# Designing a minibinder against MioC

The target is the FMN-binding protein MioC from Pasteurellaceae.

Target sequence: MKETIAVVSGSTLGSAEYVAEHLNDLLQQDFATTLIHGAHLDDIIEYKIWLIVTSTHGAGELPDNLKPLFKQIRQQNPNLTDLRFAVVCLGNSDYDTFCFAADTVQSVLTEKSAVEICPCLKIDTLTVEDNEQYAENWLPQFIQGLA

Starting binder: QSERRRRFERRRQELIEYLRGKLRRMRRRIRRERRGDRRGLRRFRRLQRLLENLIERLYNGDIDFDDLRSIAEEEIDDFNQ

Predicted starting complex, target first:
């Protein structure tokens, strides 16, 4: 059983990557981490702590590079009882589908018995000026949830 | 056919990687030149969203690769003025 945190990003052109990289750098001060941009289930199934950092596509969908992971979870139906996770979602509040990607992640993972260890962070890119700093300010909640 | 679809997807992924690299360099420049520059970062995010929408339109068949490149280059050039 690995205690390494898998920091997983999903975005088409890198918006979530910047946030994931920043959080990963901060976490590495005290934790073992692996940073993965876009994922398949085989890449991360061995990790028992997932930090999912995702953008939302215009229709509220997951980004293309994160869809395979969640499709594979639904199709392969793994037992995620020992999985702990958290979600950071980037969205734009001008859209009715603001951060629906987070809802999808939460629904799929909890359906497979994974436990969300702290409140999801929703970053409204319309109003938030520095996404990395905004996520950094939330990060202590995630760390507290690991305890 | 399936080979044509695989070539399309490969070309699409190459374009995505090209744009991701360019956008990352532009973002680093913005942060370096004006630490905490909120207006520049907002402009950058708007450009990024526009380019993401173009990639979606390409996937849906609404534009082709040549159209996407032309629009993207113009938008990037306009941003860098």

All structures and binding effects here are computed predictions, not measurements.

## Around target Leu13 and Tyr18

Problem: Does the binder mutation Arg27Gln damage the interface?

Solution: Yes, predicted binding suffers greatly. In helix 1, Arg27 lies against target Tyr18 and forms a salt bridge with target Glu132. Glutamine still meets the tyrosine and hydrogen-bonds to it, but has no charge. The binder shifts, also losing salt bridges from Arg20 and Arg24, so the cost may reflect this wider rearrangement. The starting binder remains the baseline.

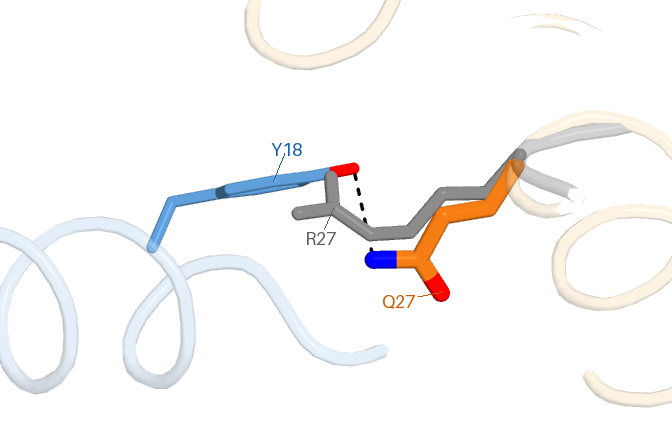
Arg27Gln beside target Tyr18, with the old binder laid onto the new pose, the old side chain gray, the new orange and the target blue. Here and below, any dashes link polar atoms that lie close in one sampled model; the text counts only contacts that most of the models share.

Problem: Is binding lost with Glu52Gln?

Solution: Yes, predicted binding declines. Glu52, in helix 2, rests against target Leu13, which glutamine only grazes, and binder Arg24 leaves target Tyr18. Since the two side chains are similar in shape, the charge may matter.

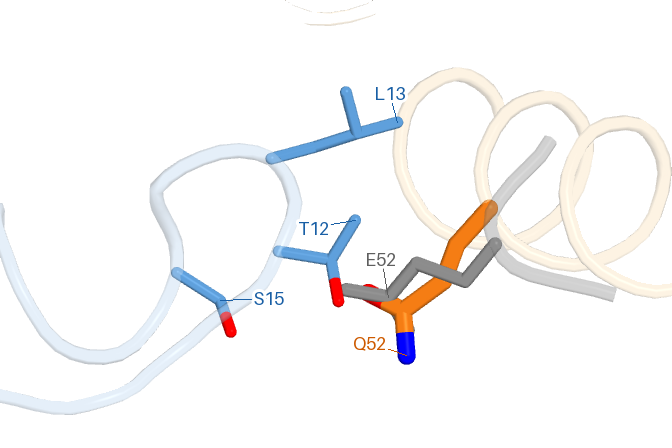
Glu52Gln with target Thr12, Leu13 and Ser15.

Problem: Does Arg20Gln + Arg27Leu + Leu41Met impair binding?

Solution: No, it improves predicted binding. In a shifted pose, position 20 trades its salt bridge with target Glu17 for packing against target Thr12 and Leu13. Position 27 leaves target Tyr18 and Glu132 for Leu13, a natural hydrophobic partner for leucine. Leu41 only skims target Glu129, and Met41 finds no lasting contact. Covering Leu13 may explain the gain, though no mutation can be credited alone. This design becomes the baseline.

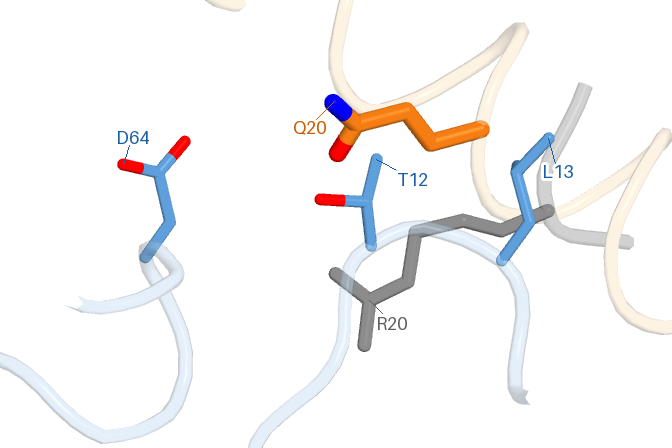
Arg20Gln with target Thr12, Leu13 and Asp64, the old binder overlaid on the new pose.

## The target's loops

Problem: Is it correct that Phe44Trp + Ile55Val + Asn60Phe outperforms the baseline?

Solution: No, it is predicted to underperform by a wide margin. Along helix 2, Trp44 keeps phenylalanine's contact with target Tyr18, and position 60 goes from brushing target Gly58 to lying against target Tyr95. The smaller Val55 gives up most of isoleucine's packing with target Thr12 and Leu13. That loss or the bulkier tryptophan could underlie the accompanying shift in pose.

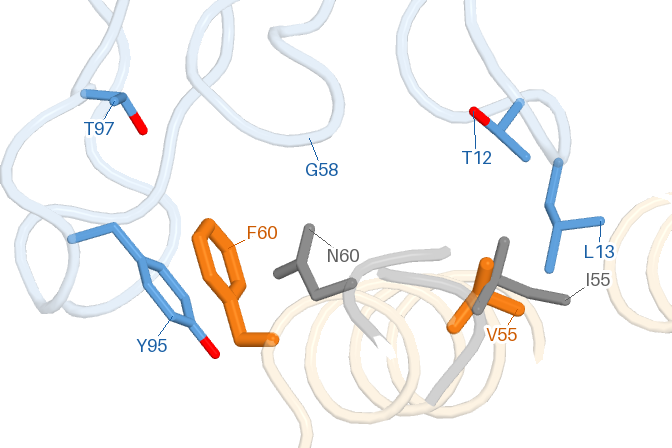
Asn60Phe and Ile55Val with target Thr12, Leu13, Gly58 and Tyr95.

Problem: Would Arg49Met leave binding unaffected?

Solution: No, binding is expected to drop. Both side chains reach from helix 2 to target Thr125, so the local contacts do not explain it. Elsewhere, binder Gln13 loses its hydrogen bond to target Asp64.

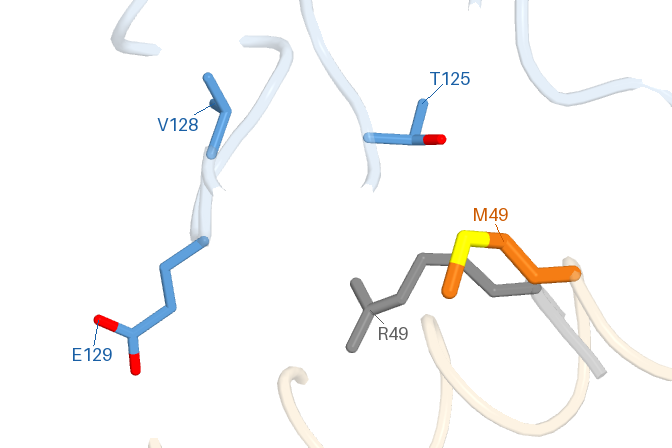
Arg49Met near target Thr125, Val128 and Glu129.

Problem: Does Gln20Arg + Arg31Leu + Glu56Met hold the target more firmly than the baseline?

Solution: No, less firmly, according to the prediction. Arg20 keeps glutamine's packing and adds a hydrogen bond to the target's Thr12 backbone, while binder Arg24 loses its own. Leu31, like arginine, leans on target Tyr18. Met56 gives up glutamate's hydrogen bonds to target His57 and Gly58 and scarcely reaches that loop. This design cannot separate the three effects.

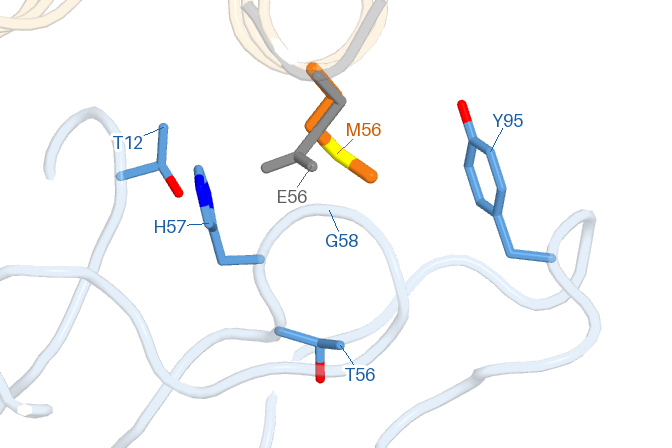
Glu56Met near target Thr56, His57, Gly58 and Tyr95.

## Target Tyr18 and the nearby acidic residues

Problem: Does Arg28Asn harm the interface?

Solution: Yes, modelled binding suffers badly. From helix 1, Arg28 forms salt bridges with target Glu17 and Glu21 and lies along target Tyr18. Asparagine offers only a hydrogen bond to the tyrosine, and probably lacks the reach and charge this acidic patch favors.

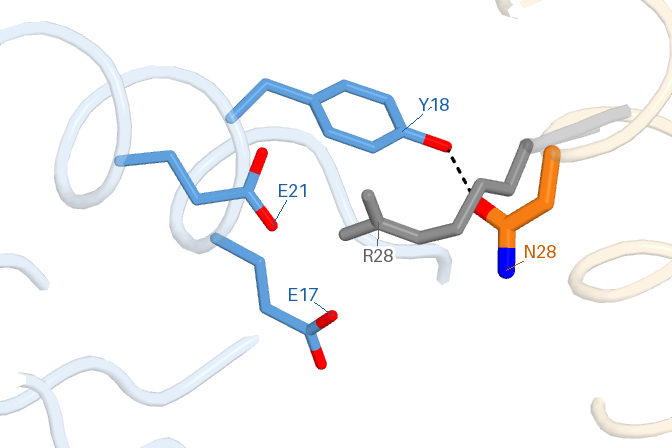
Arg28Asn facing target Glu17, Tyr18 and Glu21.

Problem: Is any binding lost with Arg31Met?

Solution: Yes, computed binding declines steeply. Either residue at this helix 1 position contacts target Tyr18, although binder Gln48 stops packing against that ring. The contacts hardly account for so large a drop. Arginine's charge may simply suit the acidic surroundings.

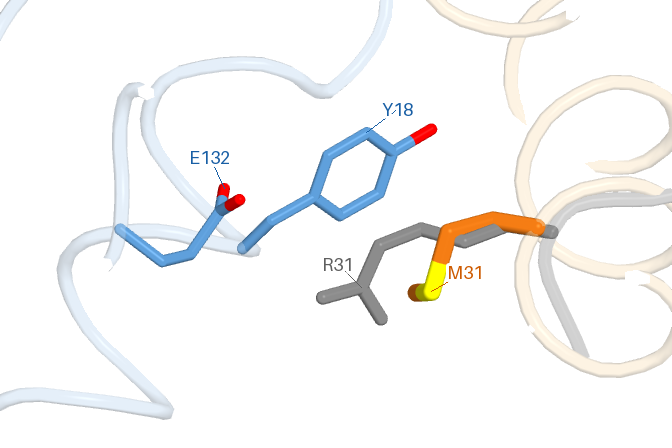
Arg31Met beside target Tyr18 and Glu132.

Problem: Does Gln48Met impair binding?

Solution: Yes, predicted binding is impaired. Gln48, in helix 2, hydrogen-bonds to target Tyr18 and the target's Leu13 backbone. Methionine spreads across target Leu13, Gly14, Ser15 and Tyr18 without those bonds, and the binder moves. Broader packing apparently cannot replace directional polar contacts here.

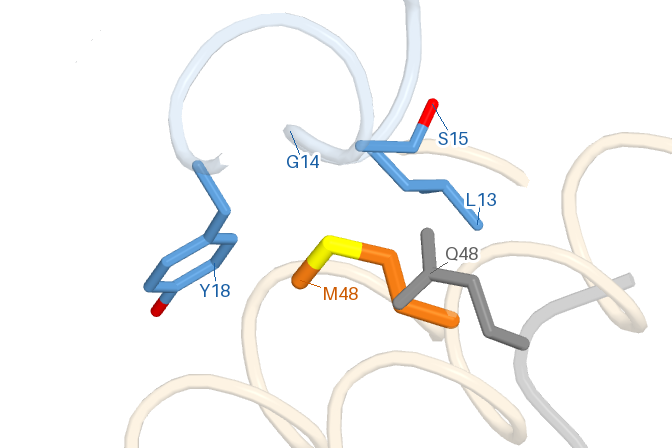
Gln48Met among target Leu13, Gly14, Ser15 and Tyr18.

Problem: Is it fair to say that Arg45Phe outperforms the baseline?

Solution: No, its predicted binding falls far short. Arg45, in helix 2, hydrogen-bonds to the target's Glu129 backbone and pairs with target Asp130 and Glu132. Phenylalanine merely rests against Glu129 and Asp130, and a nonpolar ring is probably a poor partner for these acids. New salt bridges from binder Arg31 do not appear to compensate.

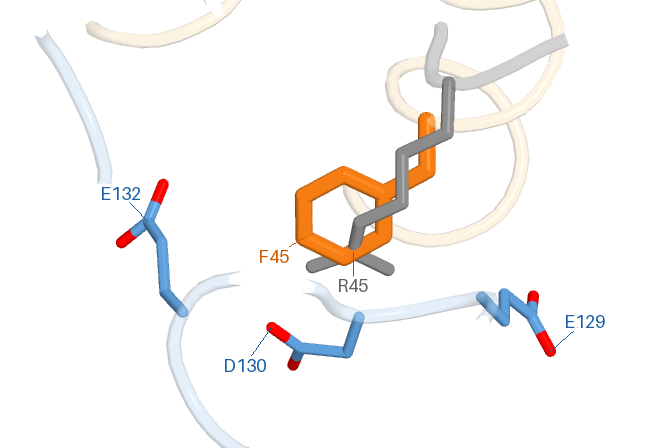
Arg45Phe with target Glu129, Asp130 and Glu132.

Problem: Is it true that Arg28Pro leaves binding unchanged?

Solution: No, binding is predicted to drop sharply. Proline keeps none of arginine's contacts with target Glu17, Tyr18 and Glu21, and the pose changes. Lacking a backbone amide hydrogen, it may also distort helix 1.

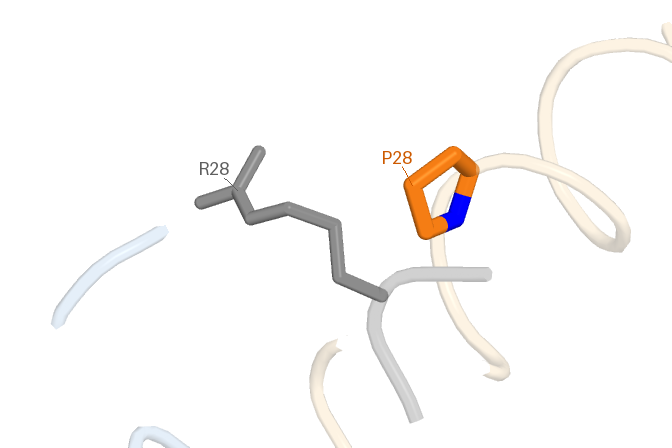
Arg28Pro, the old binder overlaid on the new pose, with no target residue near enough to draw.

## Binder helices 1 and 2

Problem: Does Arg24Glu + Arg45Ala + Tyr59Phe leave the target more firmly bound?

Solution: No, the modelled hold is weaker. Position 24 loses its hydrogen bond to the target's Thr12 backbone and its packing with target Leu13. Ala45 abandons the acidic partners for target Tyr18. Position 59 exchanges target His57 and a hydrogen bond to target Asp64 for packing against target Gly58 and Ala59. The binder repositions, and any of these lost polar contacts could contribute.

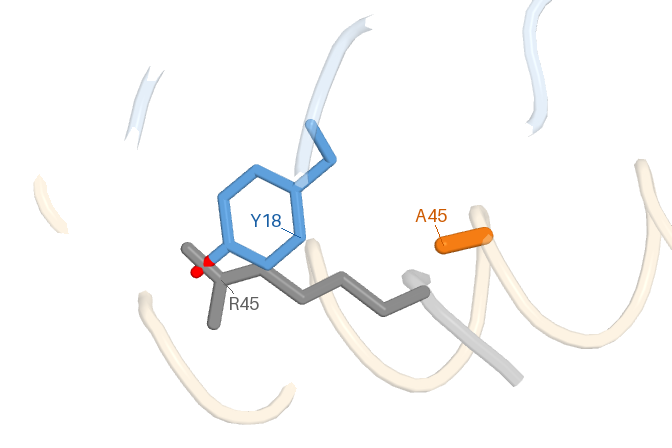
Arg45Ala beside target Tyr18, the old binder overlaid on the new pose.

Problem: Is the interface damaged by Ile55Tyr?

Solution: Yes, predicted binding suffers heavily. Isoleucine fits against target Thr12 and Leu13, whereas tyrosine retains only Thr12 in an altered pose. Together with the earlier valine-containing design, this suggests that the site favors a hydrophobic side chain of isoleucine's size.

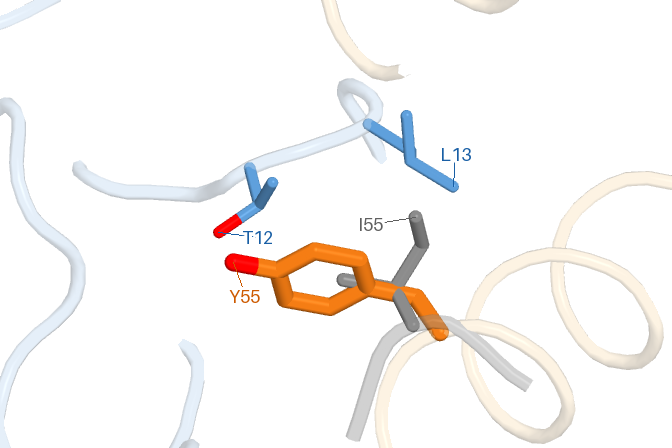
Ile55Tyr with target Thr12 and Leu13.

Problem: Does Arg28Tyr cost any binding?

Solution: Yes, predicted binding declines. Tyrosine only brushes target Tyr18 and Glu21, and arginine's salt bridges disappear. Bulk seems no substitute for positive charge.

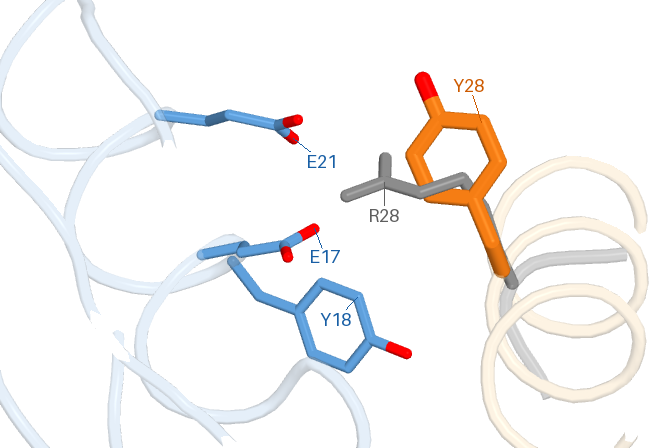
Arg28Tyr facing target Glu17, Tyr18 and Glu21.

Problem: Does Glu56Met on its own impair binding?

Solution: No, it improves computed binding. Glutamate's hydrogen bonds to target His57 and the Gly58 backbone give way to packing against target Gly58 and Tyr95. Binder Tyr59 and Asn60 also settle onto those two residues, respectively. Flexible, nonpolar methionine plausibly suits this surface of backbone and aromatic ring. The earlier decline with this mutation therefore seems to involve its companions, Gln20Arg and Arg31Leu. Met56 joins the baseline.

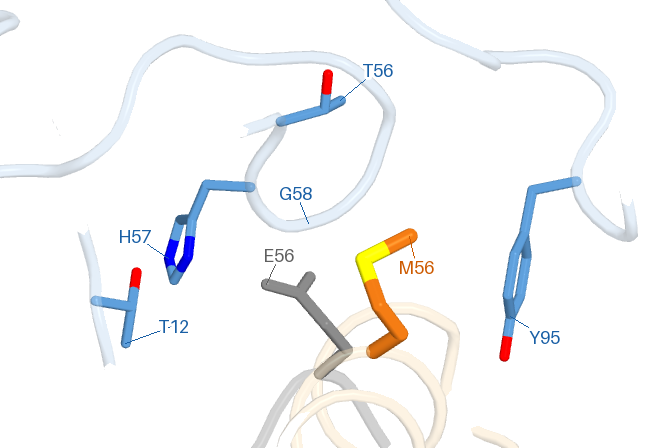
Glu56Met with target Thr56, His57, Gly58 and Tyr95.

Problem: Is it correct that Gln20Arg + Gly40Gln + Glu74Ala outperforms the new baseline?

Solution: No, it is predicted to bind far less well. Where Gln20 touches target Thr12, arginine hydrogen-bonds to the target's Ser11 and Thr12 backbone, meets target Leu13 and pairs with target Glu17. Yet the pose shifts, and binder Arg24 and Leu27 come off Leu13, which may outweigh those gains. Positions 40 and 74, in helices 2 and 3, have no stable target contact before or after, but could act indirectly.

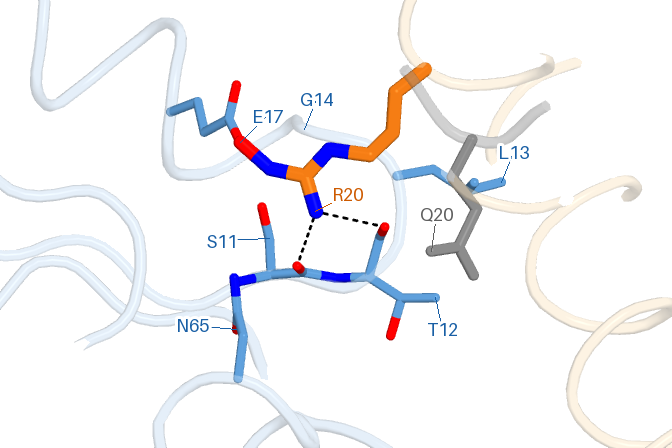
Gln20Arg with target Ser11, Thr12, Leu13 and Glu17, the old binder overlaid on the new pose.

Problem: Would Asn60Phe alone leave binding unaffected?

Solution: Yes, predicted binding is essentially unchanged. Asparagine already contacts target Tyr95, and phenylalanine adds target Gly58 without evident benefit. The baseline keeps Asn60.

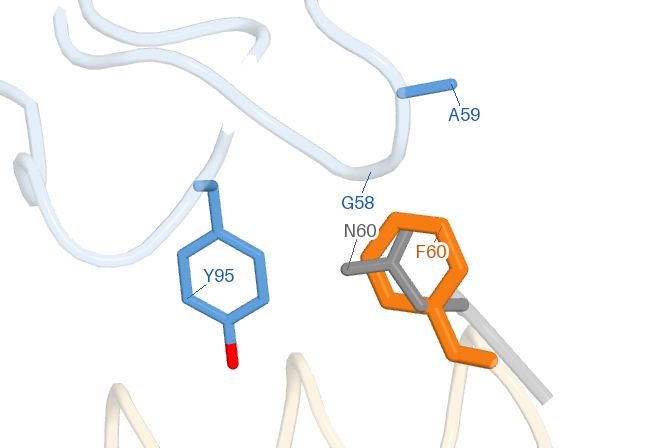
Asn60Phe near target Gly58, Ala59 and Tyr95.

## The whole interface

The best design carries Arg20Gln + Arg27Leu + Leu41Met + Glu56Met and is predicted to bind better than the start, with a confidently modelled interface.

Final binder: QSERRRRFERRRQELIEYLQGKLRRMLRRIRRERRGDRRGMRRFRRLQRLLENLIMRLYNGDIDFDDLRSIAEEEIDDFNQ

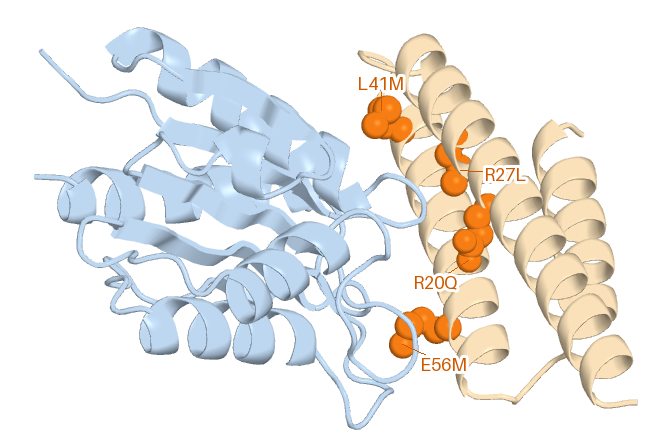
The final complex, with the target pale blue, the binder pale orange and side chains that differ from the start as orange spheres.

The predictions favor a binder that surrounds target Leu13 with aliphatic side chains, here Leu23, Leu27 and Ile55, helped by Arg24 and Glu52. They favor methionine at binder position 56, against target Gly58 and Tyr95. Around target Tyr18, the best design uses Phe44 for packing and Gln48 for hydrogen bonds. The target's acidic residues appear to want long, positive side chains: binder Arg28 for target Glu17 and Glu21, Arg31 for target Glu132, and Arg45 for target Asp130.

The predictions argue against neutralizing those arginines, Arg49 or Glu52, making position 48 nonpolar, or putting tyrosine at 55. Both designs that restore Arg20 also fare worse, though neither isolates it. Position 60 tolerates asparagine or phenylalanine, a reminder that added contact alone does not ensure stronger predicted binding.